The target was a bacterial DUF4911 domain-containing protein.

Target sequence: MEAVVRTYSGEGAKELFAVLEKNATEVQILMRSVNGFVGYTLARTDTGGFSVTICLNKAGIEESLRKAKEWVAQNAGHLNVEEPQVLSGKVIG

Starting minibinder sequence: SELARRRREARARAVGTMLRIAFVKARMDRRKDPYNARILAILENEPPSAGSRRRIAALRAARQAEAAPYERRLRPLFRQLKRIEREERALNS

The two are predicted to dock like this:
């Protein structure tokens, strides 16, 4: 089981997470379609937001990232979003 | 340096809190899923009526009751994350 945390900061990130919040149901449905899906969390913070993706394997993580990037490009591609800080690892507990 | 160490420790605590939020959220979503499926089925397969609106309202209330204990668990985790983020900003000033 694999987990990835992405932390976004800045004005572009705040705008991105406003768009994600407005479309949360659609995004959740998209992520649930991934083979090996376990969980997908989006949360807004004072400085932007974060996502946590949990899948059974790395292939699920990679599909989730691709789908999320495509969705953002189609629905928020005009936003100037700084690269997130990324931490990934195997779930052992 | 000591400052660098404190920054790394605060970040690790922030990521740990984000993961806790994600696992609580995943459990909450699993409890909400049957209600979401039933609501969608009504919206897609039945004409709008006073009866269908009442059934949807009842399902939304039951869904909220299932979510409430998890929402209560999430609140202190988000407060903790906010405190850690404030600590990080202070270390970067």

All structures and effects on binding described here came from computational prediction, not from laboratory tests.

## Design 1: position 22

The edit was histidine in place of Ala22, a residue in the binder's first helix that rested against target Val52. The predicted effect on binding was a loss, and the starting sequence remained the parent.

His22 reached target Gly39, Tyr40, Thr41, Val52 and Ile54 and hydrogen-bonded to Thr41. Binder Met18 gained contact with target Thr7, but binder Asp33 lost its salt bridge to target Arg32. The ring may have been too bulky for the helix to sit well against the target's strands, despite its added contacts.

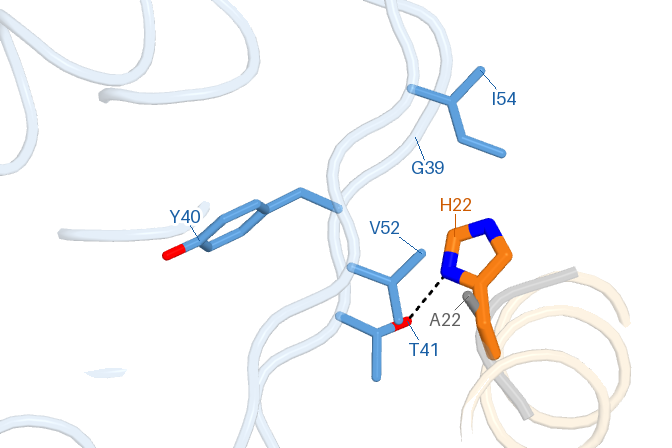
Histidine in place of binder Ala22 near target Gly39, Tyr40, Thr41, Val52 and Ile54, with the old side chain gray, the new one orange and target residues blue. Throughout, dashed lines are the polar contacts of just the one model drawn; the discussion ignores those that don't recur across predictions.

## Design 2: position 74

This design had methionine in place of Leu74, in the binder's second helix and without lasting contact with the target. The variant was predicted to perform better than the parent and became the new parent.

Met74 also stayed clear of the target, and binder Arg11 lost its hydrogen bond to target Gln85. The contacts did not explain the gain.

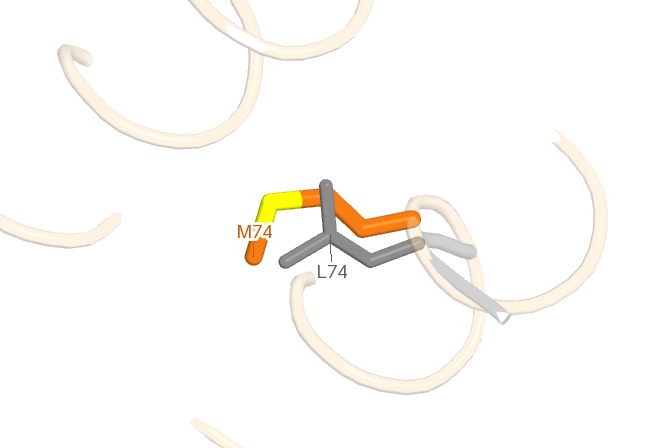
Methionine in place of binder Leu74, with no target residue near enough to draw.

## Design 3: positions 33 and 81

Two edits came together: proline in place of Asp33, which formed a salt bridge with target Arg32, and phenylalanine in place of Leu81, which lay against target Phe50. They left the binder far weaker in the prediction and were not kept.

Pro33 made no persistent target contact, while Phe81 touched target Thr45 and Phe50. Binder Val15 lost contact with target Val5, as did binder Glu85 with target Thr45. Proline removed a charge and may have distorted the first helix, and the larger ring may have displaced the second, but the two effects could not be separated.

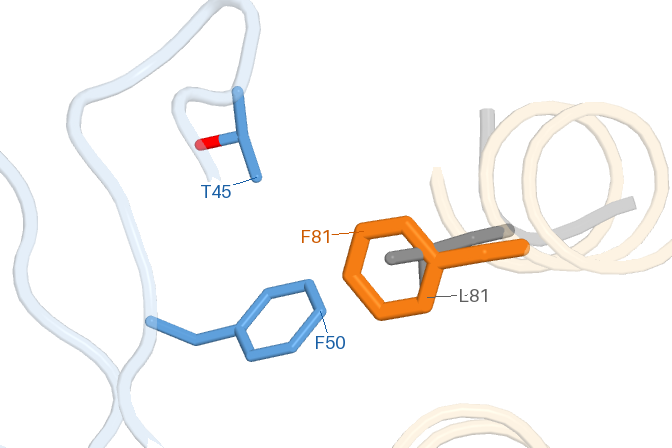
Phenylalanine in place of binder Leu81, with target Thr45 and Phe50.

## Design 4: position 25

The edit was tyrosine in place of Lys25, a first-helix residue that hydrogen-bonded to the backbone of target Tyr40 and leaned on target Thr41. Recognition of the target was expected to deteriorate sharply, so the parent was retained.

The binder could not be placed reliably on the target. A long, rigid aromatic side chain probably could not fit its polar tip where the flexible lysine had reached.

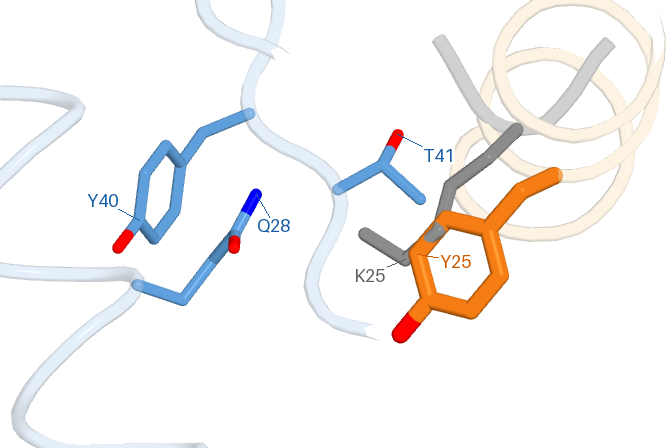
Tyrosine in place of binder Lys25, with target Gln28, Tyr40 and Thr41.

## Design 5: position 18

This design had leucine in place of Met18, which contacted target Val5 and Phe50 from the first helix. As a result, predicted affinity decreased greatly, and the edit was dropped.

No dependable bound arrangement emerged. Both residues are hydrophobic, so shape was the likely issue: the unbranched methionine may fit between these target residues in a way that the shorter, branched leucine cannot.

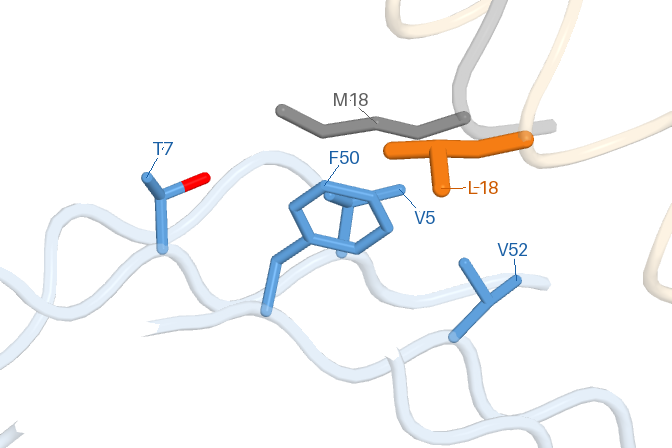
Leucine in place of binder Met18, with target Val5, Thr7, Phe50 and Val52.

## Design 6: positions 22 and 23

The edits were leucine in place of Ala22, which touched target Val52, and arginine in place of Phe23, which touched target Ile54 and Val91. In short, the prediction was much worse binding, and neither edit was kept.

The binder's placement became uncertain. Leucine may have crowded position 22, and arginine brought a charge to a hydrophobic patch. Either or both could have been responsible.

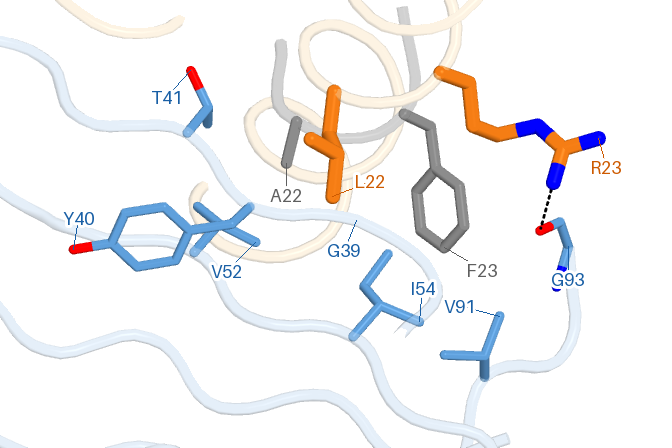
Leucine in place of binder Ala22 and arginine in place of binder Phe23, with target residues including Thr41, Val52, Ile54 and Val91.

## Design 7: position 62

The edit was glutamate in place of Ala62, a second-helix residue off the interface. The binding prediction was essentially unchanged, and the parent stood.

Glu62 did not engage the target either, which probably made its charge easy to tolerate. The hydrogen bond between binder Arg11 and target Gln85 returned without evident benefit.

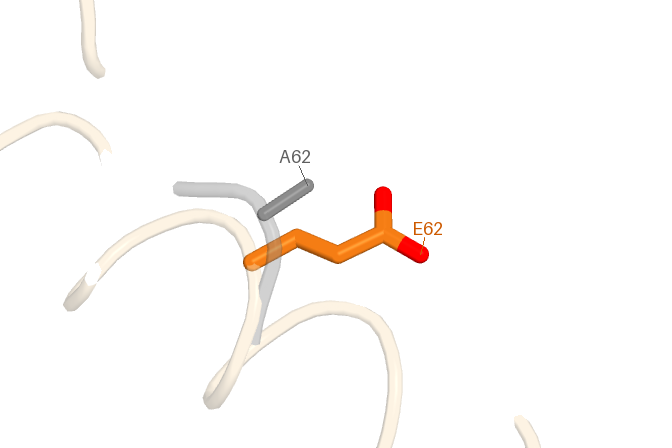
Glutamate in place of binder Ala62, with no target residue within drawing range.

## Design 8: position 25

This design had leucine in place of Lys25, the binder's link to target Thr41 and the backbone of target Tyr40. The variant was predicted to perform far worse than the parent and was discarded.

As with tyrosine, the modelled complex was unreliable. Leucine cannot hydrogen-bond through its side chain, and it probably pressed nonpolar bulk against polar target groups.

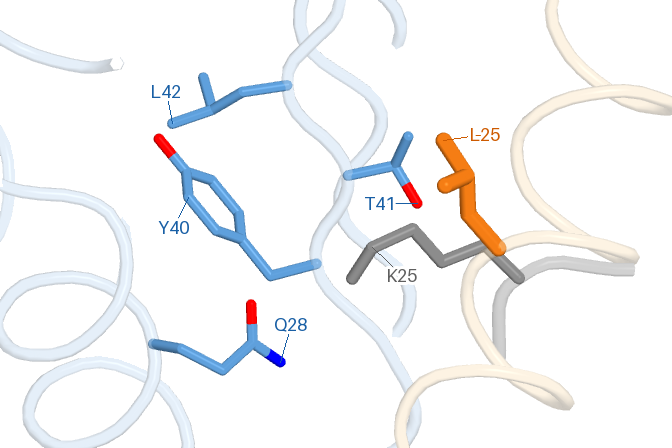
Leucine in place of binder Lys25, with target Gln28, Tyr40, Thr41 and Leu42.

## Design 9: position 85

The edit was lysine in place of Glu85, which lay against target Thr45 late in the binder's second helix. It left the binder weaker in the model and was not carried forward.

Lys85 only grazed target Thr7, and the salt bridge between binder Lys82 and target Asp46 disappeared. Although a positive charge might seem suited to the neighbourhood of Asp46, the lysine apparently loosened the fit against this target loop.

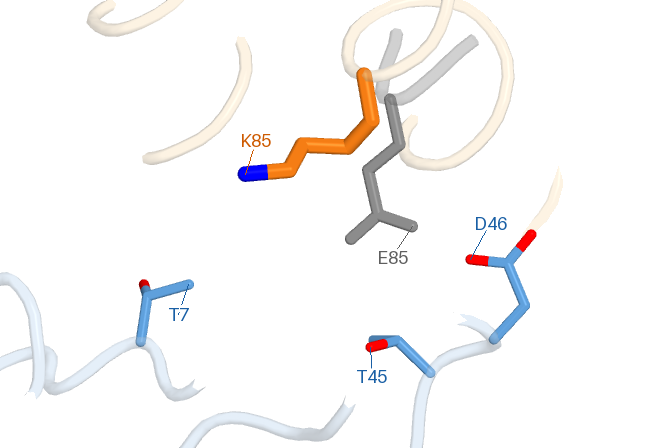
Lysine in place of binder Glu85, with target Thr7, Thr45 and Asp46.

## Design 10: position 65

This design had arginine in place of Ala65, a second-helix residue with no sustained target contact. Recognition was expected to continue about as before, and the parent was kept.

Arg65 found no partner on the target, so its size and charge presumably mattered little.

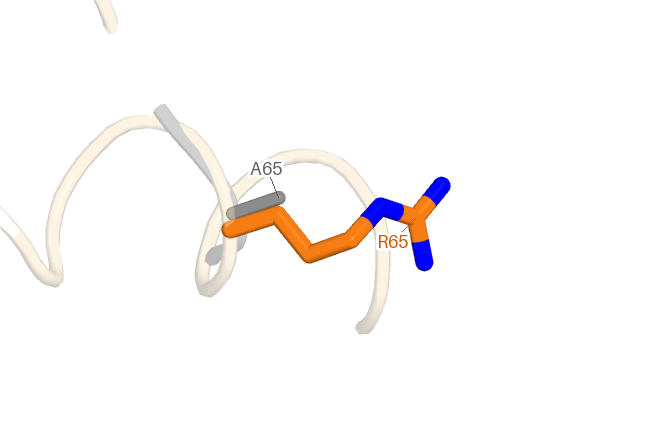
Arginine in place of binder Ala65, with no target residue close enough to show.

## Design 11: position 15

The edit was isoleucine in place of Val15, which met target Val5 and Leu87 from the first helix. Predicted affinity held, and the parent did not change.

Ile15 kept the same partners. This hydrophobic site seemed to accept an extra carbon without rewarding it.

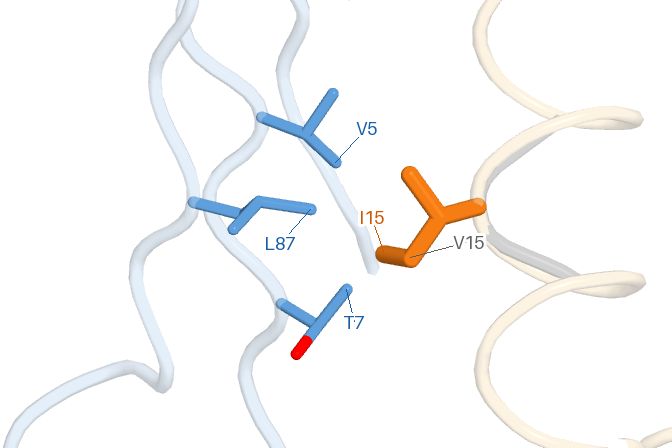
Isoleucine in place of binder Val15, with target Val5, Thr7 and Leu87.

## Design 12: position 85

This design had glutamine in place of Glu85, the binder residue resting on target Thr45. In brief, little change in binding was predicted, and the edit was not adopted.

The glutamine preserved that contact. Together with the lysine result, this suggested that the position needed a glutamate-like shape more than a negative charge.

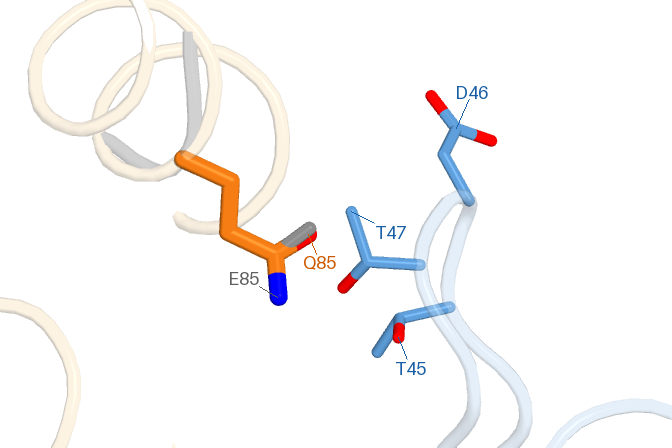
Glutamine in place of binder Glu85, with target Thr45, Asp46 and Thr47.

## Design 13: position 25

The edit was alanine in place of Lys25, which contacted target Thr41 and hydrogen-bonded to the backbone of target Tyr40. The computed effect on binding was a loss, and the parent stayed.

Ala25 merely brushed target Thr41. Binder Arg11, Ile21 and Ala22 picked up contacts with target Gln85, Phe50 and Thr41, respectively, but binder Phe23 left target Ile54 and Val91, and binder Glu85 left target Thr45. Alanine probably cost less than leucine or tyrosine because it gave up the hydrogen bond without adding ill-fitting bulk.

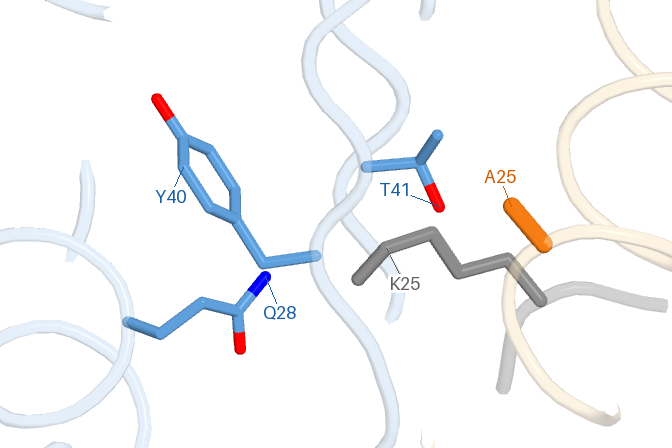
Alanine in place of binder Lys25, with target Gln28, Tyr40 and Thr41.

## Design 14: position 82

This design had arginine in place of Lys82, a second-helix residue salt-bridged to target Asp46. The variant was predicted to perform on par with the parent, which was retained.

Arg82 made only slight contact with target Asp46, suggesting that the salt bridge had contributed little.

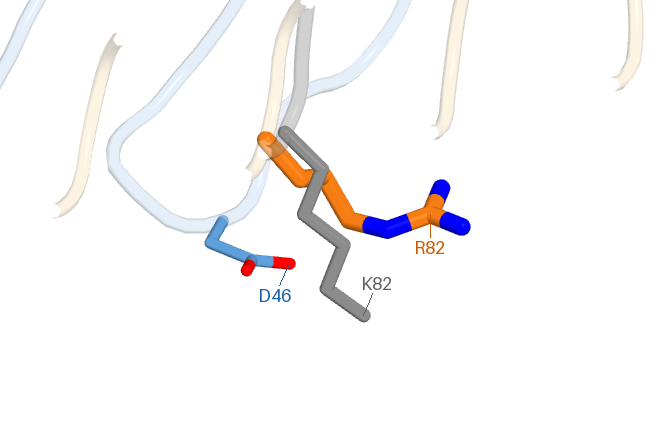
Arginine in place of binder Lys82, with target Asp46.

## Design 15: positions 25 and 60

The edits were histidine in place of Lys25, which engaged target Thr41 and the backbone of target Tyr40, and glutamate in place of Arg60, which lay off the interface in the second helix. The pair left the binder stronger in the prediction, and this design became the parent.

His25 lay against target Thr41 and hydrogen-bonded to it, and binder Asp29 gained a salt bridge to target Arg32. Glu60 remained out of contact. A compact polar ring may have supplied the hydrogen bond that leucine and alanine could not, without tyrosine's length. However, the charge reversal at position 60 was never tried alone, so neither edit could be given the credit.

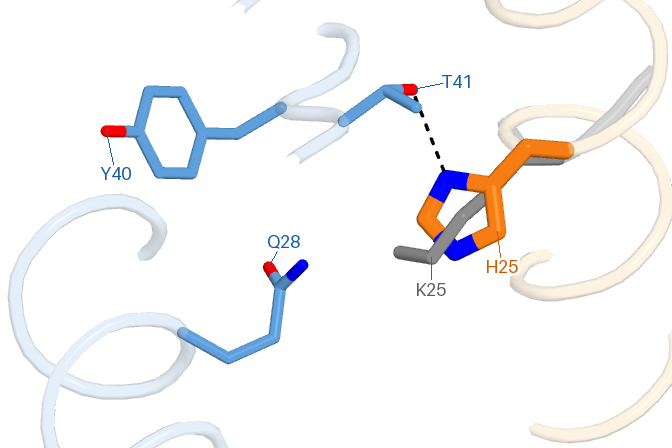
Histidine in place of binder Lys25, with target Gln28, Tyr40 and Thr41.

## Design 16: position 29

The edit was valine in place of Asp29, the first-helix residue newly paired with target Arg32. Recognition was expected to deteriorate, and the edit was set aside.

Val29 hardly reached target Arg32. Binder Ile21 gained contact with target Phe50, while binder Phe23 lost target Val91. The missing salt bridge was the likeliest cause, although valine is also a poorer helix former than many residues.

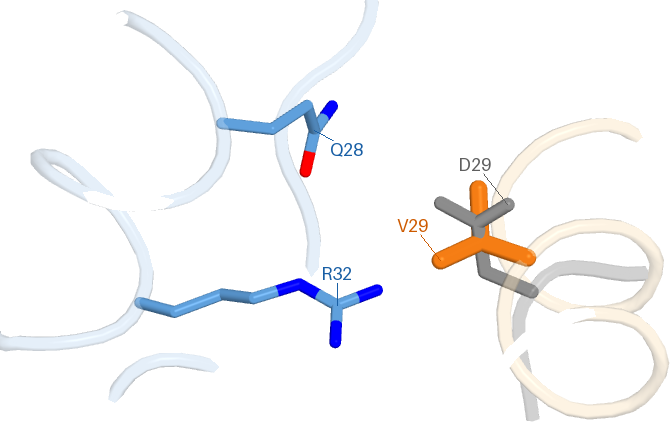
Valine in place of binder Asp29, with target Gln28 and Arg32.

## Design 17: position 22

This design had glycine in place of Ala22, whose methyl group touched target Val52. With this edit, predicted affinity increased, and the design became the parent.

Gly22 only skimmed target Thr41, Val52 and Ile54, while binder Ile21 came against target Phe50. Glycine usually destabilizes helices, but here removing the methyl group may have let the helix settle closer to the target. That reading agreed with the poorer predictions for histidine and for the design containing leucine.

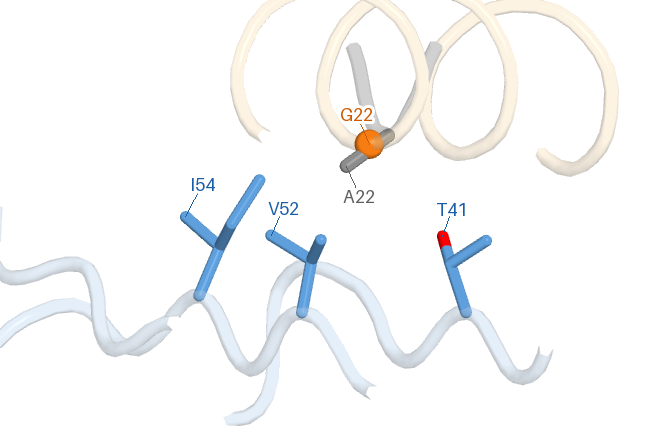
Glycine in place of binder Ala22, with target Thr41, Val52 and Ile54.

## Design 18: position 89

The edit was isoleucine in place of Arg89, which made marginal contact with target Asp46 near the end of the second helix. In sum, binding was predicted to stay about the same, and the parent was kept.

Ile89 did not engage the target, so the arginine's glancing contact had probably been dispensable.

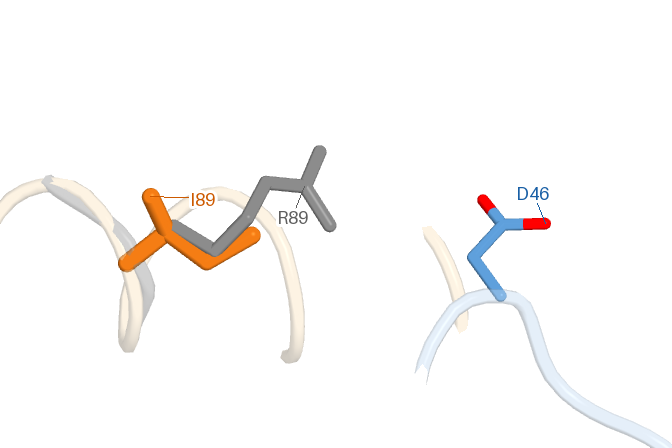
Isoleucine in place of binder Arg89, with target Asp46.

## Final design and target preferences

Design 17 was the best overall, carrying glycine in place of Ala22, histidine in place of Lys25, glutamate in place of Arg60 and methionine in place of Leu74. It was predicted to bind far better than the starting design, with a confidently modelled interface.

Final sequence: SELARRRREARARAVGTMLRIGFVHARMDRRKDPYNARILAILENEPPSAGSRRRIAALEAARQAEAAPYERRMRPLFRQLKRIEREERALNS

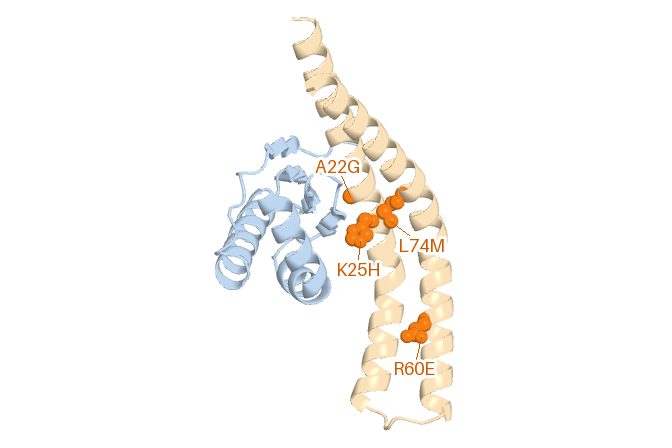
The final complex, with the target pale blue, the binder pale orange and side chains that differ from the start shown as orange spheres.

The predictions favored a hydrophobic binder face against the target's strands. In the first helix, Val15, Met18, Leu19, Ile21 and Phe23 together covered target Val5, Leu87, Phe50, Ile54 and Val91. In the second, Phe78 met target Ala43 and Phe50, and Leu81 also met Phe50. Binder position 15 accepted valine or isoleucine, position 18 preferred methionine to leucine, and position 22 did best with no side chain.

Beside this face, the predictions favored histidine or lysine at binder position 25, hydrogen-bonding to target Thr41 or the Tyr40 backbone, and an acidic residue at position 29 for target Arg32. In the final model, binder Asp29 also hydrogen-bonded to target Gln28, and binder Asp33 formed another salt bridge with Arg32. Binder Arg30 hydrogen-bonded to the backbone of target Val38, despite lying near the like charge of Arg32. Glutamate or glutamine suited binder position 85 against target Thr45, whereas charge pairing with target Asp46 seemed to matter little. Binder Met74 and Glu60 came with predicted gains that no direct contact explained.

The predictions disfavored bulk at binder position 22, leucine at 18, tyrosine, leucine or alanine at 25, valine at 29 and lysine at 85. Arginine at 23, proline at 33 and phenylalanine at 81 were also suspect, although each appeared only alongside another edit.